The target is a DUF6972 domain-containing protein from Cyanophyceae.

Target sequence: MSLENLARNDQRYIDRHLRGTQQMQRELSRTGSADVFVDEAMLRWVEQKLLQNVIFTGRVRGADQYGYLFNDVIGYRIDLKGSEIPLCYGELKIKDGRYHAIPRTKASY

Starting nanobody, numbered sequentially along the chain: DVQLQESGGGLVQAGGSLRLSCAASGSISSLFSMGWWRQAPGKEREFVARIFNDGSTYLADSVKGRFTISIDSAENTLALQMNRLKPEDTAVYYCFASRGKQYWGQGTQVTVSS

Structure prediction before any mutation:
């Protein structure tokens, strides 16, 4: 699969994975946890690495996902108590010609 | 373990320039990334710049076009060149590095007078 003609997703999907945003807080309240990158620089860097290193994770619920286990902490899972678990797996979610990066503990598929 | 020591802070007039350095114990080529965060009085710590081991750099929007982050491999140091400084750049600047976990320096004060 080729990623060459994809565009970044709407900012609300990206903000969900950045600490302190309204979108992050909504996700935390809705599901009990939020997965965030350590900062926006890490988000951008992981995003570009995943685009370059096309590691296909397969279609999940009508979307293609590409993932890679990075050799360092790229993000954290925050729970309602404020506890944080380090995340090292990055995944590029692709739907309707748009993509955004998500930090995870491991492949979602 | 990585130990980090900042230097180069000080007092400068608005519009001026300043160069921060961060010395690291051990080879910085073994680190995943290095960078700078800053904290102004009464504010949360904020991201300034980050450089990854592949040479990629990222800067906060508030400093793009004014600040440059770089590594001097010969000196084993991280640098932050700060140009066209503004009073709102006044803060303690912290060097950080990552390799499995994050390491932080003690900070260096930058004060920009109007």
């Amino acid at each position: 699969m080729s990623l060459e003609n994809l565009a970044r997703n709407d900012q609300r999907y990206i903000d969900r994975h950045l600490r302190g945003t309204q979108q992050m807080q909504r996700e935390l309240s809705r599901t009990g946890s939020a997965d965030v990158f350590v900062d926006e620089a890490m988000l951008r860097w992981v995003e570009q690495k995943l685009l370059q290193n096309v590691i296909f994770t397969g279609r999940v619920r009508g979307a293609d996902q590409y993932g890679y286990l990075f050799n360092d902490v790229i993000g954290y899972r925050i729970d309602l108590k404020g506890s944080e678990i380090p995340l090292c797996y990055g995944e590029l979610k692709i739907k309707d010609g748009r993509y955004h990066a998500i930090p995870r503990t491991k492949a979602s598929y | 373990d990585v130990q980090l020591q900042e230097s180069g802070g000080g007092l400068v007039q608005a519009g001026g320039s300043l160069r921060l350095s961060c010395a690291a114990s051990g080879s910085i080529s073994s680190l995943f990334s290095m960078g700078w965060w800053r904290q102004a009085p009464g504010k949360e710590r904020e991201f300034v710049a980050r450089i990854f081991n592949d040479g990629s750099t990222y800067l906060a929007d508030s400093v793009k076009g004014r600040f440059t982050i770089s590594i001097d491999s010969a000196e084993n140091t991280l640098a932050l060149q700060m140009n066209r400084l503004k009073p709102e750049d006044t803060a303690v600047y912290y060097c950080f590095a990552s390799r499995g976990k994050q390491y932080w320096g003690q900070g260096t004060q930058v004060t920009v007078s109007s």

All structures and outcomes here are a model's predictions, unverified by experiment.

## Round 1: positions 29, 57 and 102

Do S to F at position 29, T to A at 57 and Q to L at 102 improve the binder? Of these, only Q102 meets the target, grazing its V38.

No, predicted binding is about the same. None of the new residues makes steady contact, so the starting design remains the current lead.

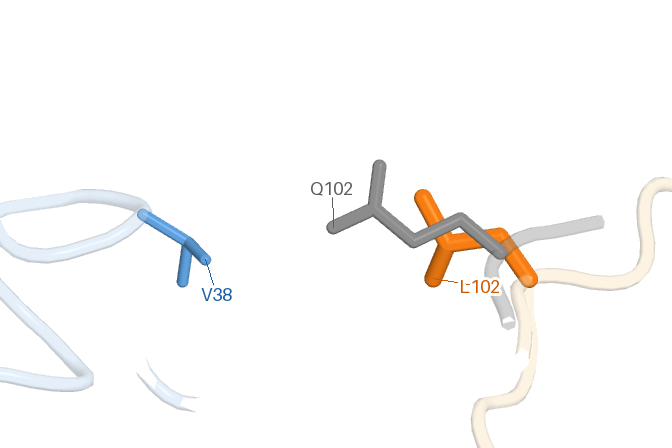
Q to L at 102 near target V38, with the old side chain gray, the new one orange and target residues blue. Dashes in these pictures mark polar contacts in a single prediction; only those that persist from model to model count as bonds in the text.

## Round 2: position 96

Binder F96, in CDR3, has no steady target contact. Does binding go down with F to E at position 96?

No, predicted binding rises sharply, and this variant becomes the current lead. Binder W37 now rests against target D39 and binder F47 against target E40, while S98 loses its hydrogen bond to target D72. E96 itself sits near the like-charged D39, so its contacts do not explain the gain.

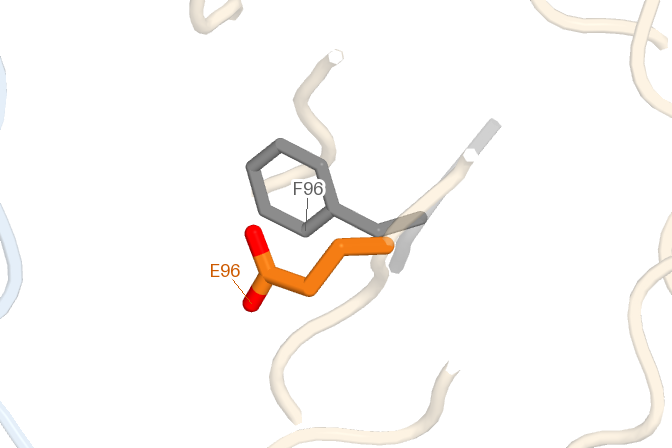
F to E at 96, with no target residue close enough to draw.

## Round 3: positions 50, 58 and 100

What is the impact of R to W at position 50, Y to M at 58 and G to Y at 100? Binder R50 forms a salt bridge with target D39, Y58 lies against target A41, R44 and W45, and G100's backbone hydrogen-bonds to target D72.

Predicted binding strength falls steeply, and the model cannot place the binder reliably. Losing the salt bridge and aromatic packing may both matter.

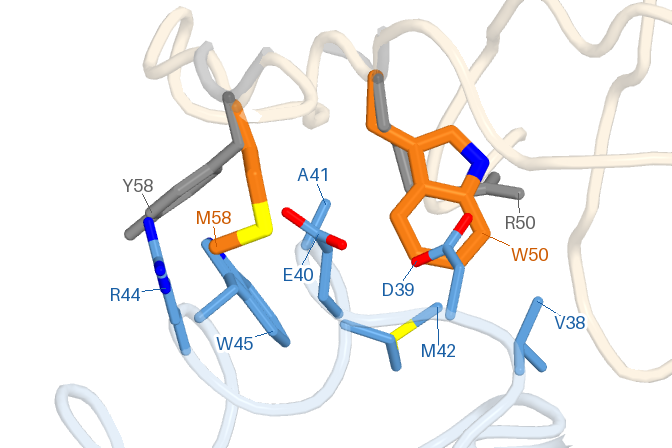
R to W at 50 and Y to M at 58, overlaid on the earlier pose near target D39, A41, R44 and W45.

## Round 4: positions 32, 56 and 102

Are F to L at position 32, S to N at 56 and Q to E at 102 likely to make the binder stickier? F32 nestles among target M42, W45, D72 and I74, S56 brushes W45, and Q102 now packs against and hydrogen-bonds to Y76.

No, predicted binding is essentially unchanged, so the current lead stays. L32 trades I74 for F70 and adds a backbone hydrogen bond to D72. N56 still brushes W45, and E102 keeps only the packing against Y76. Gains and losses may cancel.

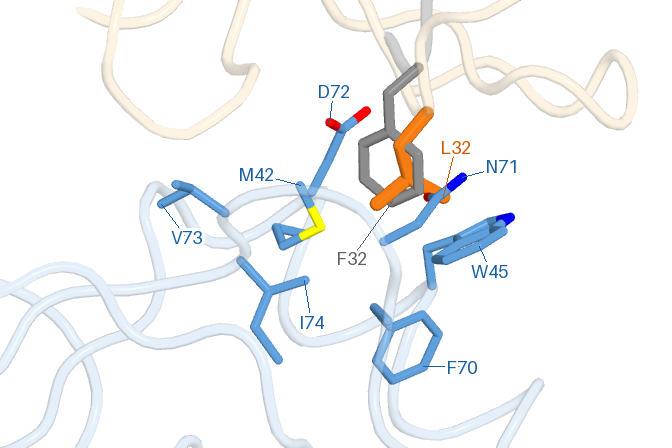
F to L at 32 among target M42, W45, F70, D72 and I74.

## Round 5: position 99

Does R to E at position 99 make a better binder? R99 only skims target D72.

No, the prediction is no different, and R99 stays. E99 also skims D72, probably too loosely for charge to matter in this design.

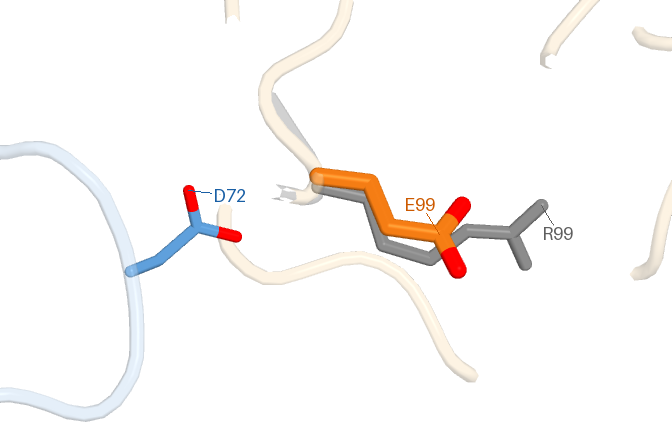
R to E at 99 beside target D72.

## Round 6: position 102

Binder Q102 leans on target Y76 and hydrogen-bonds to it. After Q to K at position 102, does binding drop?

Yes, predicted binding drops sharply. K102 leaves Y76 and just grazes target V38. Since designs carrying L or E here held level, the positive charge is a likelier cause than the lost hydrogen bond.

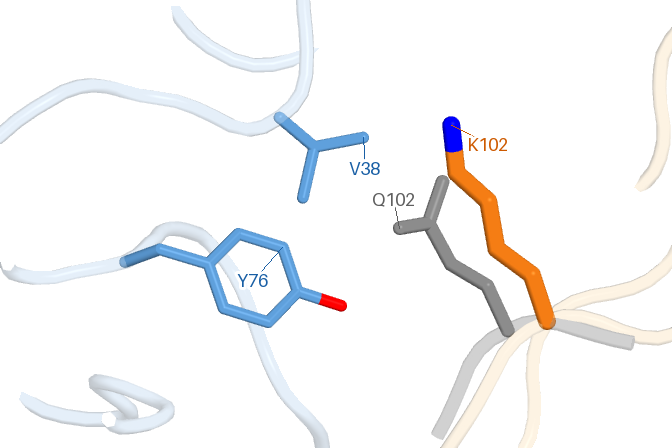
Q to K at 102 with target V38 and Y76.

## Round 7: position 32

How does F to N at position 32 affect binding strength? Binder F32, in CDR1, contacts target M42, W45, D72 and I74.

Predicted strength decreases. N32 retains only D72, and binder R50 packs less closely on target D39. A small polar side chain probably cannot cover the hydrophobic M42 and W45 as F and L do.

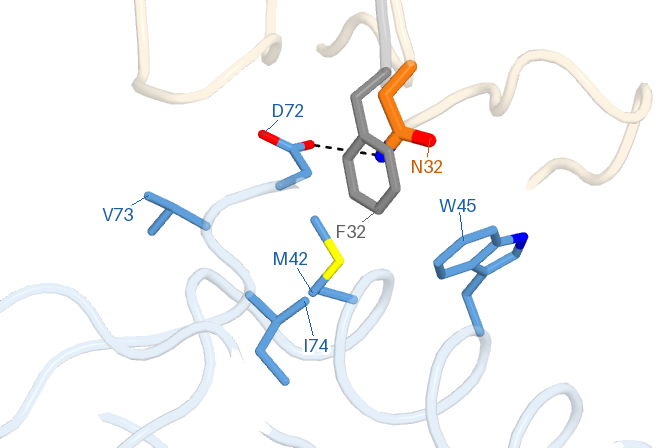
F to N at 32 near target M42, W45, D72 and I74.

## Round 8: positions 34, 100 and 102

Will M to K at position 34, G to R at 100 and Q to R at 102 make the binder stickier? M34 has no steady target contact, G100's backbone bonds to target D72, and Q102 engages Y76.

No, it is predicted to be far less sticky. K34 makes no steady contact and R100 keeps the backbone bond, but R102 leaves Y76 and approaches target R19. Repulsion there would fit round 6, although the other substitutions may contribute.

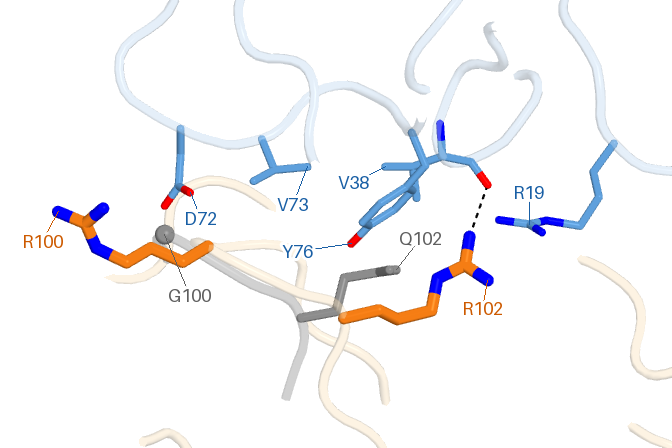
G to R at 100 and Q to R at 102 with target R19, D72 and Y76.

## Round 9: position 98

Does S to L at position 98 improve the binder? In the current lead, S98 makes only faint contact with target D72.

Yes, predicted binding improves, and this becomes the current lead. L98 lightly touches target V38, M42, D72 and V73. These neighbors are mostly hydrophobic, so leucine may fill the space better than serine.

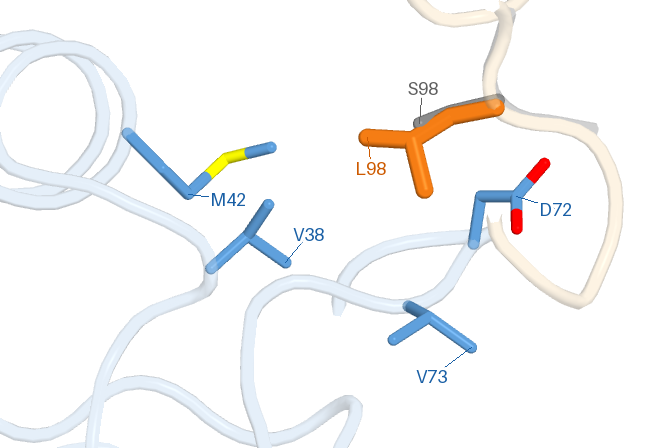
S to L at 98 among target V38, M42, D72 and V73.

## Round 10: positions 32, 100 and 102

Does binding weaken after F to L at position 32, G to S at 100 and Q to E at 102? F32 sits on the target's M42 and W45 patch, G100's backbone bonds to D72, and Q102 contacts V38 and Y76.

No, predicted binding strengthens, and all three enter the current lead. L32 and E102 repeat their round 4 contacts, while S100 gives up the D72 bond and brushes target V73 and P86. Binder R99 gains a salt bridge to D72 and a backbone-to-backbone hydrogen bond with V73. CDR3 may be settling more favorably, but no single substitution can be credited.

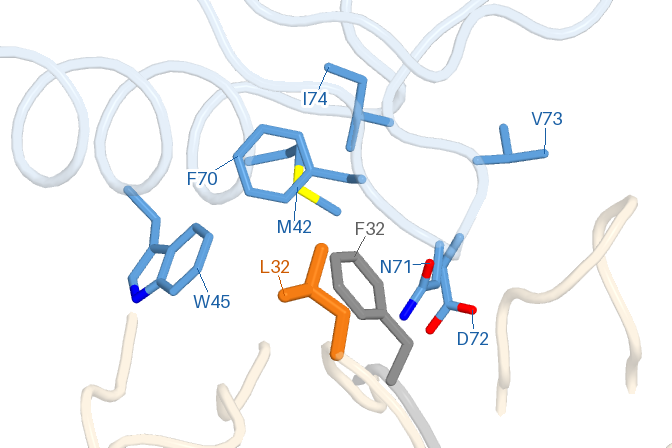
F to L at 32 beside target M42, W45, F70 and D72.

## Round 11: positions 30, 52 and 58

What is the effect of S to I at position 30, F to Y at 52 and Y to F at 58? S30 grazes target D72. F52 and Y58 both press on target A41 and W45, with F52 also reaching M42 and Y58 reaching R44.

Predicted strength decreases greatly, with no dependable placement of the binder. The aromatic swaps only add or remove a hydroxyl, so this patch may demand a close fit, though I30 could also be responsible.

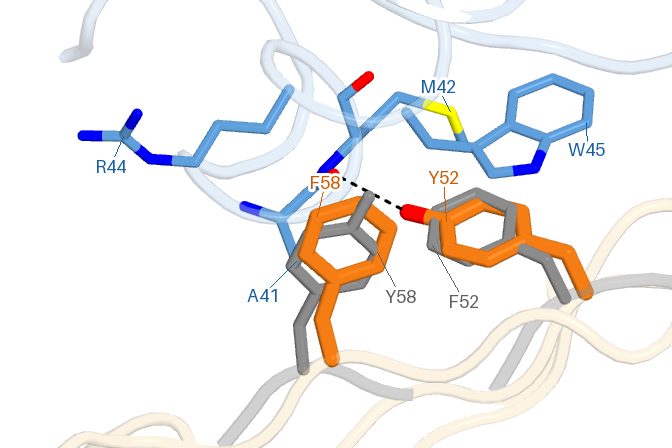
F to Y at 52 and Y to F at 58 with target A41, M42, R44 and W45.

## Round 12: positions 50, 53 and 58

Are R to H at position 50, N to H at 53 and Y to E at 58 likely to add stickiness? R50 pairs with target D39, N53 skims W45, and Y58 covers A41, R44 and W45.

No, the variant is predicted to be much less sticky, and its position on the target is uncertain. Short, mostly neutral histidine probably cannot replace the salt bridge, and glutamate lacks tyrosine's flat packing surface.

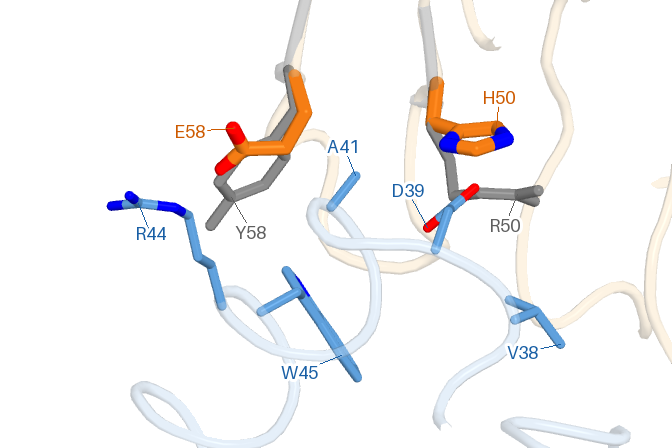
R to H at 50 and Y to E at 58, overlaid on the earlier pose near target D39, A41, R44 and W45.

## Round 13: position 102

Does E to Q at position 102 give a better binder? E102 rests against target Y76.

No, predicted binding is much the same, so E102 stays. Q102 keeps the packing and adds a backbone hydrogen bond to Y76. A negative charge seems unnecessary here.

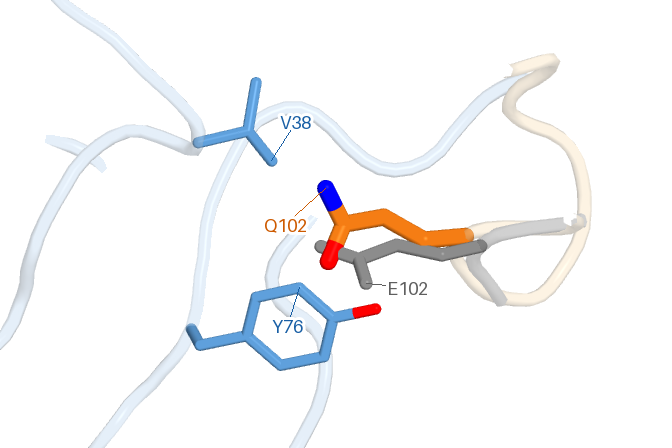
E to Q at 102 near target V38 and Y76.

## Round 14: position 50

Binder R50, in CDR2, packs against target D39 and A41 and forms the D39 salt bridge. Does binding fall with R to Y at position 50?

Yes, predicted binding falls steeply, and the model finds no convincing arrangement. This lone substitution shows R50's importance in the model. Like W and H earlier, Y probably lacks the reach and positive charge that D39 favors.

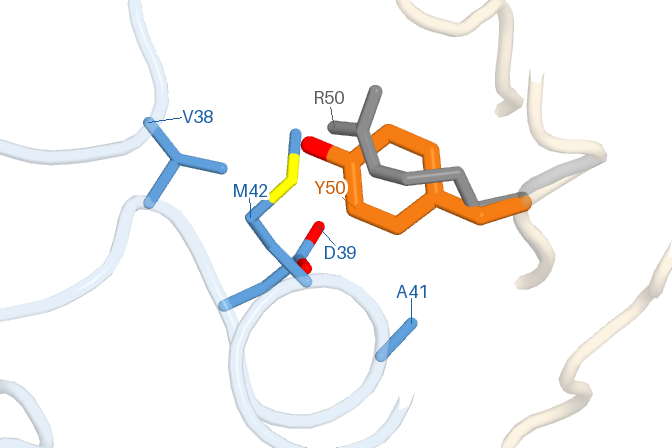
R to Y at 50, overlaid on the earlier pose near target V38, D39, A41 and M42.

## Round 15: positions 33, 58 and 101

How is binding affected by S to T at position 33, Y to R at 58 and K to V at 101? S33 brushes target M42, Y58 lies on A41, R44 and W45, and K101 grazes V73 and Y76.

Predicted strength is greatly reduced. T33 and V101 make only light contact, while R58 loses target W45 and sits beside the like-charged R44. Binder L32 also slips off M42, and R99 loses packing on D72. Repulsion and lost aromatic contact at 58 are plausible causes, though not isolated.

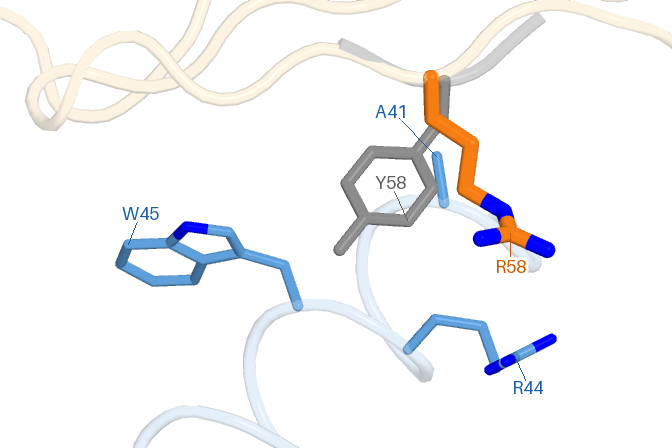
Y to R at 58 with target A41, R44 and W45.

## Round 16: positions 98, 100 and 102

Are L to S at position 98, S to G at 100 and E to Q at 102 likely to make the binder stickier? L98 packs against target V38, S100 skims V73 and P86, and E102 rests on Y76.

No, it is predicted to be far less sticky. G100 and Q102 regain hydrogen bonds to target D72 and Y76, but S98 leaves V38, and binder R99 loses its D72 salt bridge and V73 backbone bond. Since Q102 alone changed little, the loss probably comes from position 98, position 100 or both.

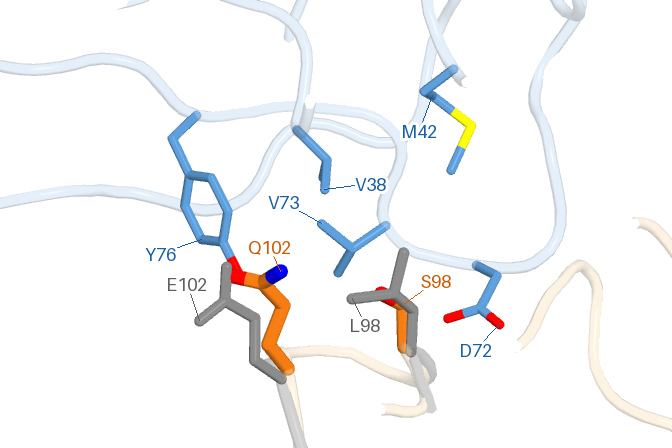
L to S at 98 and E to Q at 102 with target V38, D72, V73 and Y76.

## What this target wants

The best design comes from round 10 and is predicted to bind far better than the start. It carries L32, E96, L98, S100 and E102.

Final sequence: DVQLQESGGGLVQAGGSLRLSCAASGSISSLLSMGWWRQAPGKEREFVARIFNDGSTYLADSVKGRFTISIDSAENTLALQMNRLKPEDTAVYYCEALRSKEYWGQGTQVTVSS

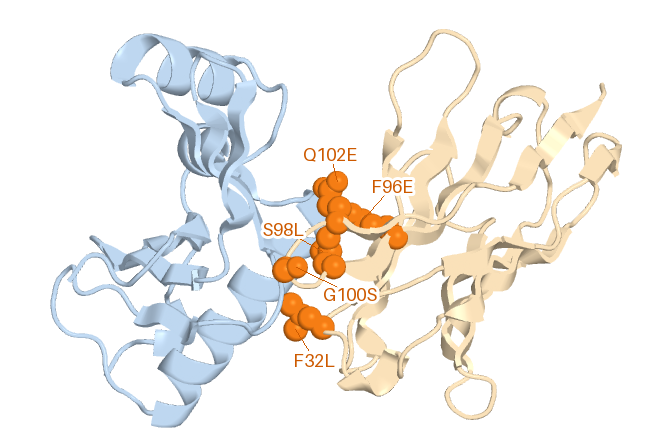
The whole final complex, with the target pale blue, the binder pale orange and the changed side chains as orange spheres.

Along the target's helical surface, the predictions favor binder R50 paired with D39, supported by framework residues W37 and F47. They favor aromatic F52 and Y58 over target A41 and W45, and a hydrophobic L or F at 32 against M42 and W45. Binder D54 bonds to target W45 and K49, but was never varied.

In CDR3, they favor E over F at 96, for reasons the contacts leave unclear, and L at 98 against target V38. The preferred loop also has S100, with R99 engaging target D72 and V73, and E or Q at 102 against Y76.

The predictions argue against replacing R50 with a ring, putting a small polar residue at 32, or placing a positive charge at 102. Every variant that changed Y58 also fared much worse, though always alongside other substitutions.